Side-chain preferences of a nanobody against an antibiotic biosynthesis monooxygenase

An arginine projects from a largely helical surface of the antibiotic biosynthesis monooxygenase from Actinomycetes, placing a positive charge beside a nonpolar patch of phenylalanine and valine. This site was the target of a 120-residue nanobody and its mutants. All structures and outcomes described here were predicted by a model, and none was measured in an experiment.

Target sequence: MKIEKLCAVEQAALTVRPGTQPDFEVAVEKGIDILARADGFRWAHLLHGHEAPDTYVLLVGWDSVEHHTVGFAGSELFVEWRAQIAPFLAGAPTVAHYTPT

Starting nanobody: EVQLVESGGGLVQPGGSLTLSCAASGSNFSRYLLAWYRQAPGKKRELVAEIFIIGKAYYMDSVKGRFTISRDNAKNSVYLQMNSLRAEDTAVYYCAALLPYLWSDDYAHWGQGTLVTVSS

In silico complex, binder last:
């Protein structure tokens, strides 16, 4: 019996330049199409902050943390993803990973 | 943990060339996005060039066509070839290693810097 690979959830907290929220949301839709081509991608959801309306959380399901941090981050898809998203950011994303209980 | 040491800075005349080298020690060099930053007196540190794990490179507009970043994972090294140097290129140059999924210098590992002076 082999141990199944645990699901990993990436949480990316993003702050965007004020006034760019609608365009950023469109860019993230295109960015999720890029993510979907990555090995180990499962799903993604963009959440808009209520308390600070220039903030977002992107949640991404991966087969493992390394599918994100090694596989995707070391790929051409990461270059495309960063080019799609980075123009809207006001500061560095905060990235963490979680395992569902 | 990665540690970075820059070398190759010096005094050069306008129009001249220099090659900066950055040697890394520690683990996982091949998993880092590598970059060169510079800081002129009284100015903020600015990104000059960066190179992704796959070898794709990006440059600030003012150095495009004059500077070339490259990496050699076997030697744990990143290089900056600087040609057609101008007085405005005078700065302390810093090597940086970043985890690729982070997008800013807030999380970078930094070298101590190497001074480049472009002067007649």
């Amino acid at each position: 019996m082999k141990i199944e690979k645990l699901c990993a959830v990436e949480q990316a907290a993003l702050t965007v330049r004020p006034g760019t929220q609608p365009d950023f949301e469109v860019a993230v839709e295109k960015g999720i199409d890029i993510l979907a081509r990555a090995d180990g991608f499962r799903w993604a959801h963009l959440l808009h902050g209520h308390e600070a309306p220039d903030t977002y959380v992107l949640l991404v399901g991966w087969d493992s943390v390394e599918h994100h941090t090694v596989g995707f981050a070391g790929s051409e898809l990461f270059v495309e993803w960063r080019a799609q998203i980075a123009p809207f950011l006001a500061g560095a994303p905060t990235v963490a990973h979680y395992t569902p209980t | 943990e990665v540690q970075l040491v820059e070398s190759g800075g010096g005094l050069v005349q306008p129009g001249g060339s220099l090659t900066l080298s950055c040697a890394a020690s520690g683990s996982n060099f091949s998993r880092y996005l590598l970059a060169w930053y510079r800081q002129a007196p009284g100015k903020k540190r600015e990104l000059v060039a960066e190179i992704f794990i796959i070898g794709k490179a990006y440059y600030m507009d003012s150095v495009k066509g004059r500077f070339t970043i490259s990496r050699d994972n076997a030697k744990n090294s990143v290089y900056l070839q600087m040609n057609s140097l101008r007085a405005e290129d005078t700065a302390v140059y810093y090597c940086a290693a970043l985890l690729p999924y982070l997008w800013s210098d807030d999380y970078a590992h930094w070298g101590q810097g190497t001074l480049v002076t472009v002067s007649s």

Residues are numbered sequentially along each chain, without an antibody scheme. In the starting complex, the target's R82 formed a salt bridge with the binder's E50 and lay against its F52 and W103. The binder's CDR2 loop covered the target from G74 to R82, its CDR3 reached from H68 to P93, and its R31, in CDR1, rested on V70. This design served as the first running best.

1. I54R placed arginine in the binder's CDR2, where isoleucine had rested against the target's S75, E76 and V79. The modelled interaction became much weaker, and no reliable pose emerged. Although the acidic E76 was close, a long, charged side chain was probably a poor replacement for compact nonpolar packing.

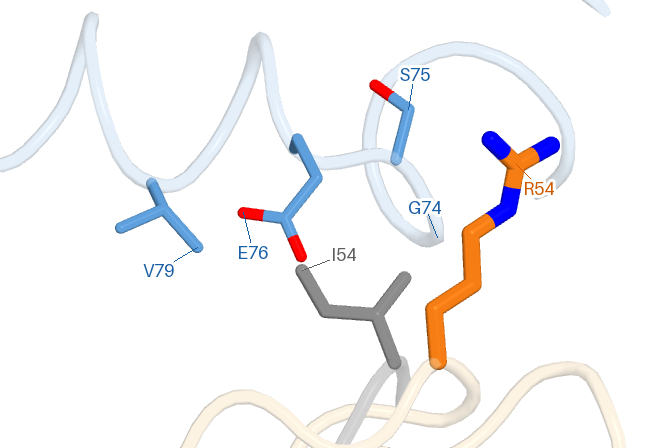
I54R near the target's S75, E76 and V79, with the old side chain in gray, the new one in orange and target residues in blue. Each close-up shows one of several predicted models, with close polar atoms joined by dashes; some don't hold up in repeat predictions, and the text doesn't count them.

2. Y101H exchanged a CDR3 tyrosine that lay against the target's helical residues H68, T69 and A73. By the model, this mutant was far less likely to bind. Its placement was uncertain, but the smaller, more polar histidine ring may have covered that surface poorly.

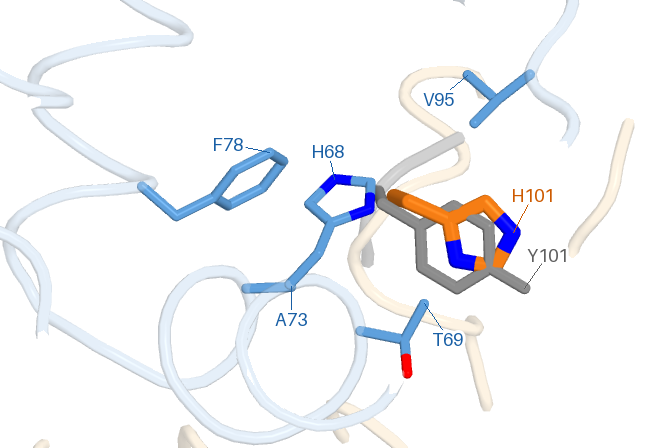
Y101H beside the target's H68, T69, A73 and F78.

3. I54N introduced a small amide in place of the isoleucine that met the target's S75, E76 and V79. The substitution was predicted to destabilize the complex severely, leaving no well-defined arrangement. Asparagine is close to isoleucine in size, which suggested that polarity or shape was the difficulty.

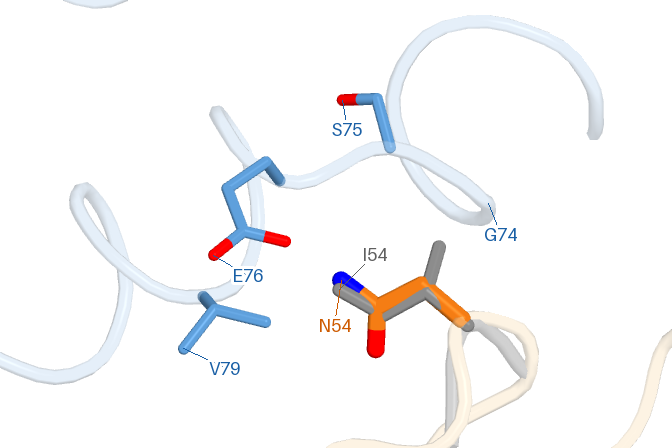
I54N laid onto the earlier design's pose, near the target's S75, E76 and V79.

4. L102G+D106A trimmed two CDR3 residues, a leucine that grazed the target's P93 and V95 and an aspartate with no consistent target contact. The pair was inferior to the running best by the score and could not be placed with confidence. Glycine may have loosened the loop, or the aspartate may have supported its shape; the two effects were not separated.

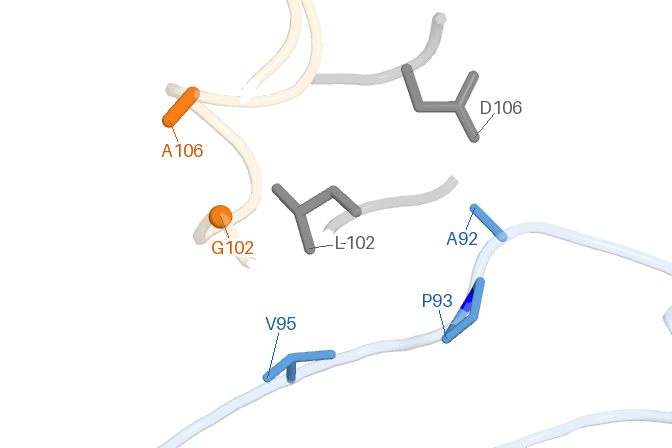
L102G+D106A laid onto the earlier design's pose, with the target's A92, P93 and V95.

5. L33I+I54V altered a CDR1 leucine at the fringe of the target's R82 and shortened the CDR2 isoleucine lying on S75, E76 and V79. The modelled interaction weakened, and the pose was unresolved. Both substitutions kept their hydrocarbon character, so a change in shape was a plausible cause, though this mutant alone could not show which was responsible.

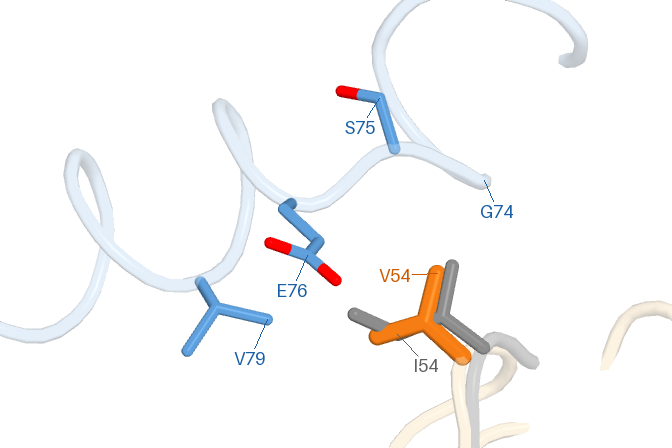
The I54V substitution of this pair, near the target's S75, E76 and V79.

6. E50D shortened the CDR2 glutamate that formed the salt bridge with the target's R82. The model judged the mutant less likely to bind and gave it no dependable pose. Aspartate keeps the negative charge but is one methylene shorter, so it may have reached the arginine less easily.

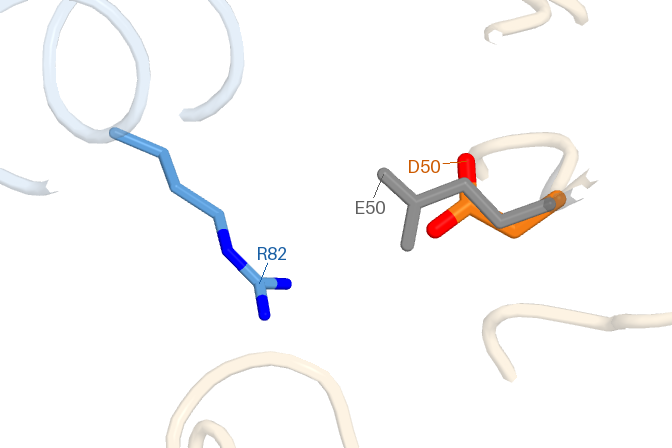
E50D and the target's R82.

7. I54V, this time alone, removed a single carbon from the isoleucine touching the target's S75, E76 and V79. The modelled interaction grew stronger, and the mutant became the running best. Valine kept S75 and E76 while giving up V79, perhaps because a smaller nonpolar branch sat more comfortably where the target's loop entered a helix. The result also implicated L33I, at least in that combination, in the decline of mutant 5.

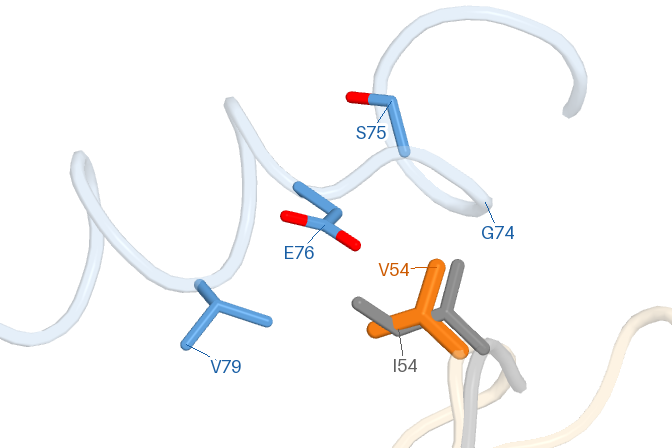
I54V beside the target's G74, S75, E76 and V79.

8. F52W enlarged the CDR2 ring seated against the target's F78, V79 and R82. By the score, it was far inferior to the running best, which now carried V54. No trustworthy pose was obtained, and the larger indole probably did not suit a space that accommodated a phenyl ring.

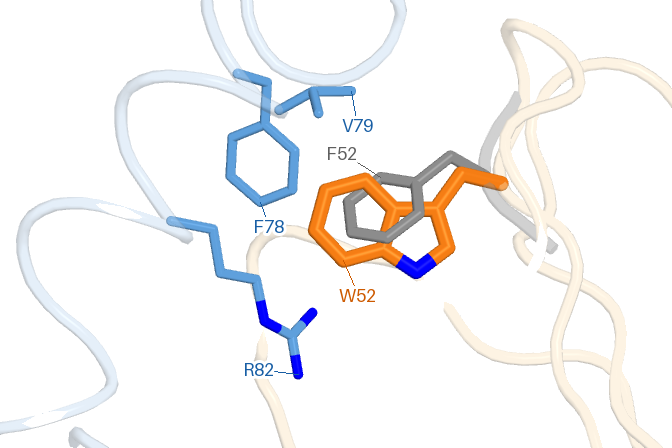
F52W with the target's F78, V79 and R82.

9. Y101H was made in the V54 background, where the tyrosine touched the target's strand residue H97 as well as H68, T69 and A73. A large destabilization of the complex was predicted, with no settled placement. The repeated result suggested that histidine's shortcoming was local and largely independent of the change in CDR2.

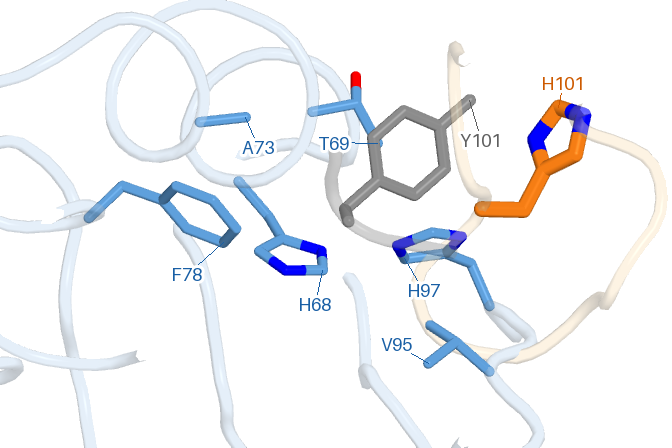
Y101H laid onto the earlier design's pose, near the target's H68, T69, A73 and H97.

10. L98K put a lysine in CDR3 in place of a leucine that had no persistent contact with the target. The mutant was far more likely to bind, by the model, and K98 was carried forward with V54. The lysine made no steady target contact either, while the binder's W103 lost its packing on the target's W81 and I85. These contacts did not explain the gain, although an indirect effect on loop conformation was possible.

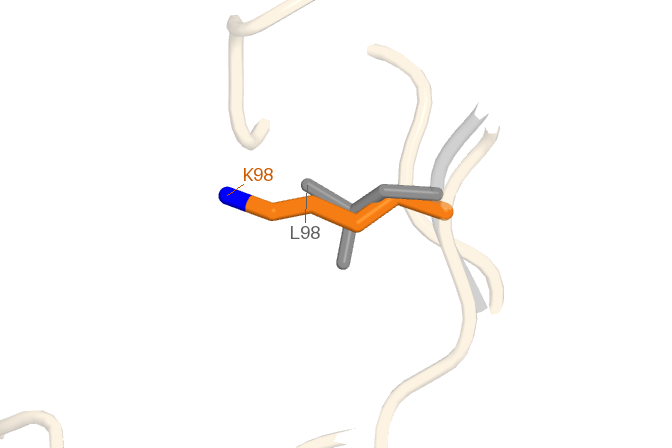
L98K, with no target residue close enough to be drawn.

11. P100W+Y101Q replaced neighbors in CDR3, a proline lying on the target's A73 and F78 and the tyrosine lying on H68, T69, A73 and H97. The modelled interaction weakened sharply, and the nanobody had no clear position. Added bulk, lost proline rigidity or removal of the tyrosine ring could each have contributed.

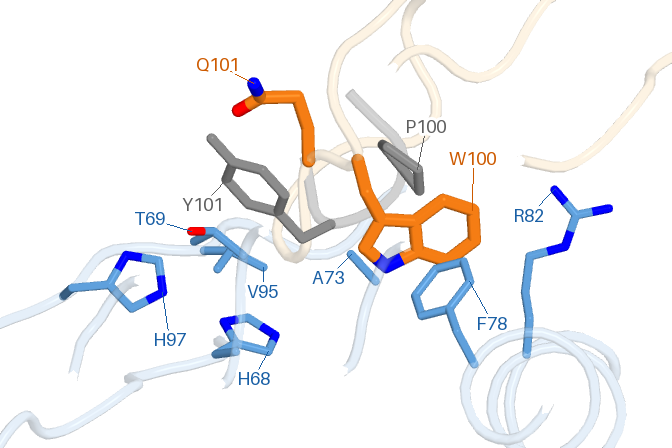
P100W+Y101Q laid onto the earlier design's pose, near the target's H68, T69, A73, F78 and H97.

12. I53T+Y101H changed the CDR2 isoleucine resting on the target's G74, together with the tyrosine spanning H68, T69, A73 and H97. The combination was inferior by the score. T53 formed a hydrogen bond to the backbone of G74, whereas H101 retained only T69. That shrunken footprint agreed with the earlier histidine mutants and probably outweighed any benefit from threonine, which was not tested alone.

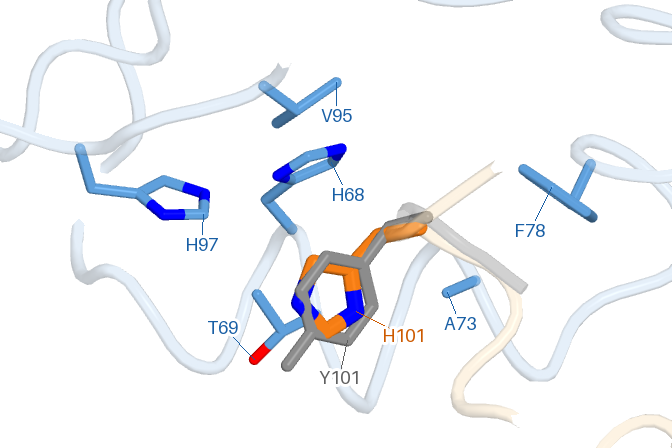
The Y101H substitution of this pair, beside the target's H68, T69, A73 and H97.

13. I53P+Y58D altered two CDR2 residues, the isoleucine against the target's G74 and a tyrosine that, in the running best, only brushed V79 and R82. By the model, binding became much less likely, and no pose could be assigned with confidence. Proline could have constrained the loop, while aspartate removed an aromatic surface and added a charge near the nonpolar V79.

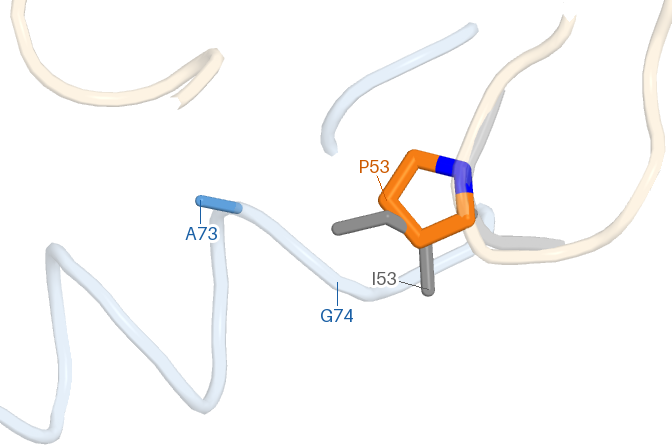
The I53P substitution of this pair, laid onto the earlier design's pose near the target's A73 and G74.

14. V54Y+P100Y installed tyrosines at the CDR2 valine touching the target's S75 and E76 and at the CDR3 proline touching A73 and F78. Together they were predicted to destabilize the complex greatly. The geometry remained uncertain, but either ring may have crowded a place previously occupied by a compact residue.

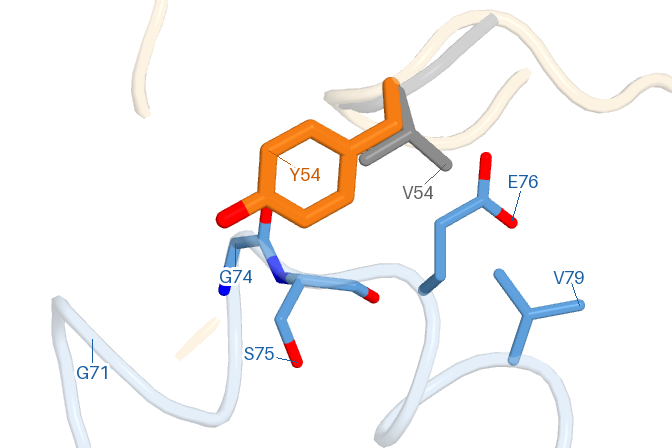
The V54Y substitution of this pair, laid onto the earlier design's pose near the target's S75, E76 and V79.

15. I53P+K56T replaced the isoleucine on the target's G74 and a CDR2 lysine that leaned on V79. The pair was predicted to stabilize the complex, and both substitutions joined V54 and K98 in the running best. P53 still met G74, and T56 kept the contact with V79 while adding a hydrogen bond to the target's E76. The new bond or a stiffer loop may have helped, but neither substitution was isolated. Since proline was tolerated here, Y58D became the likelier liability in mutant 13.

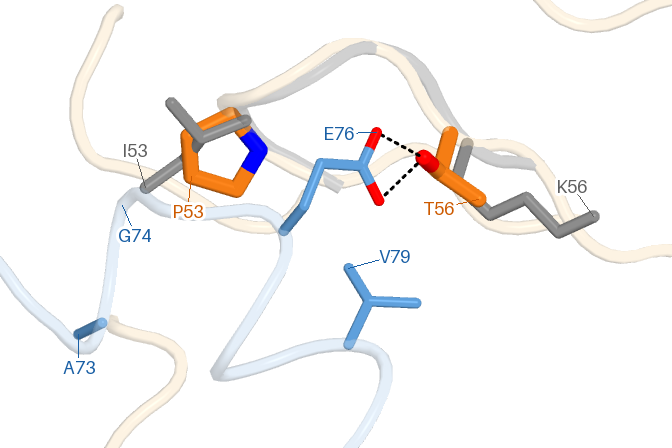
I53P+K56T with the target's A73, G74, E76 and V79.

16. F52W was made in the revised CDR2, where phenylalanine still contacted the target's F78, V79 and R82. The mutant was far inferior by the score. Tryptophan touched the same residues, but the binder's E50 lost its salt bridge with R82, and its T56 and Y58 lost their packing on V79. The larger ring apparently kept its place at the expense of its neighbors.

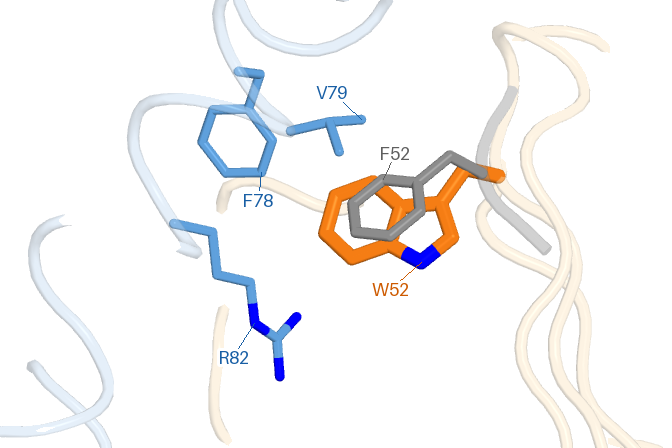
F52W beside the target's F78, V79 and R82.

17. Y101L substituted an aliphatic side chain for the CDR3 ring lying on the target's H68, T69, A73 and H97. A much weaker modelled interaction resulted. Leucine preserved the helical contacts and gained the target's F78, but no longer reached H97. Hydrophobicity alone therefore seemed insufficient, and tyrosine's length, flat ring or hydroxyl probably mattered.

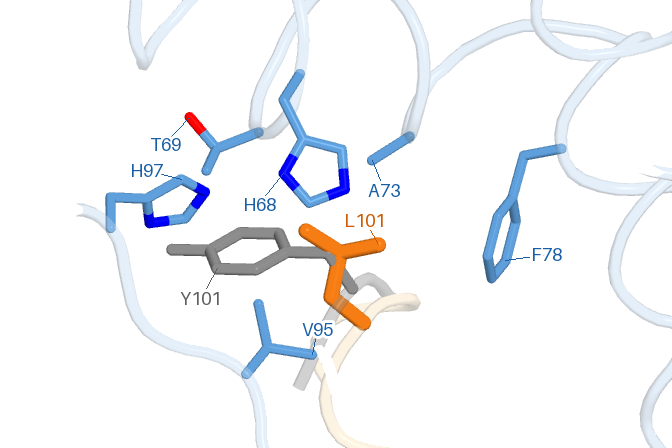
Y101L among the target's H68, T69, A73, F78 and H97.

18. F52W+S104Y enlarged both the phenylalanine on the target's F78, V79 and R82 and a CDR3 serine in marginal contact with A92. The model rated this mutant far less likely to bind and found no convincing pose. The earlier behavior of F52W was enough to account for that, so little could be inferred about S104Y.

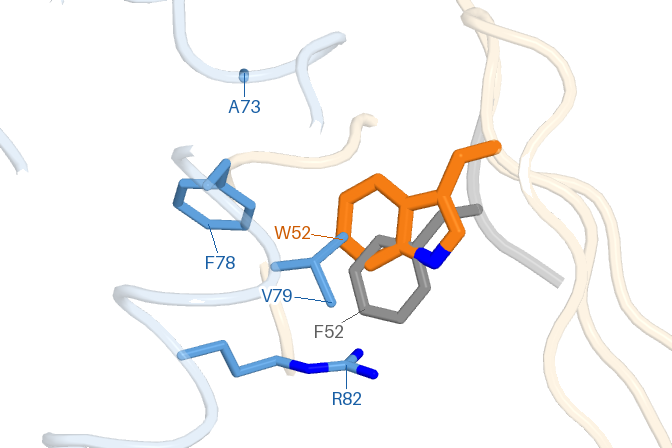
The F52W substitution of this pair, near the target's A73, F78, V79 and R82.

19. V54N+W103L changed the CDR2 valine against the target's S75 and E76 and the CDR3 tryptophan against R82, L89 and P93. The predicted destabilization was large, and the arrangement of the complex was ill defined. Asparagine had already fared poorly at position 54, and leucine may have been too small to span the tryptophan's site, although its separate effect was unknown.

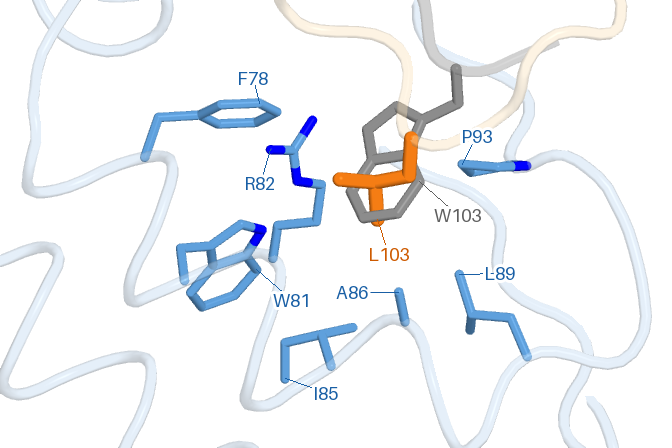
The W103L substitution of this pair, near the target's W81, R82, L89 and P93.

The best design overall was mutant 15, which carried I53P+I54V+K56T+L98K relative to the starting nanobody. It was far superior to the start by the score, and its interface was predicted with confidence.

Final nanobody: EVQLVESGGGLVQPGGSLTLSCAASGSNFSRYLLAWYRQAPGKKRELVAEIFPVGTAYYMDSVKGRFTISRDNAKNSVYLQMNSLRAEDTAVYYCAAKLPYLWSDDYAHWGQGTLVTVSS

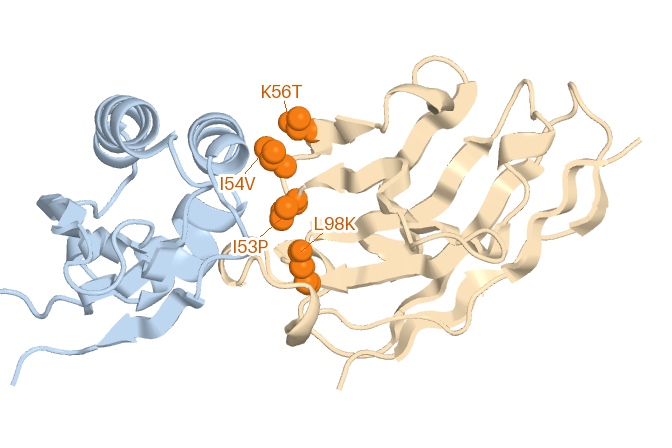
The whole final complex, with the target in pale blue, the binder in pale orange and the side chains that differ from the start as orange spheres.

Taken together, the predictions favored a binder that met the target's R82 with both charge and nonpolar packing. Glutamate at binder position 50 supplied the salt bridge, and phenylalanine at 52 fitted against F78, V79 and R82. Tyrosine at 101, covering the target's H68, T69, A73 and H97, was preferred to every replacement tried. The binder's P100 on F78, Y58 on V79 and W103 on R82, L89 and P93 also appeared worth keeping, though each was changed only alongside another residue. Its R31, on V70, was never varied.

Along the target's stretch from G74 to V79, the predictions favored compact CDR2 residues: valine at 54, and proline at 53 paired with a threonine at 56 that could hydrogen-bond to E76. They also favored lysine over leucine at binder position 98, for reasons the contacts did not reveal. The changes to avoid, by the model, were a shorter acid at 50, tryptophan at 52, arginine or asparagine at 54, and histidine or leucine at 101. On the weaker evidence of paired substitutions, the same caution applied to isoleucine at 33, aspartate at 58 and large aromatic rings at 54 or 100.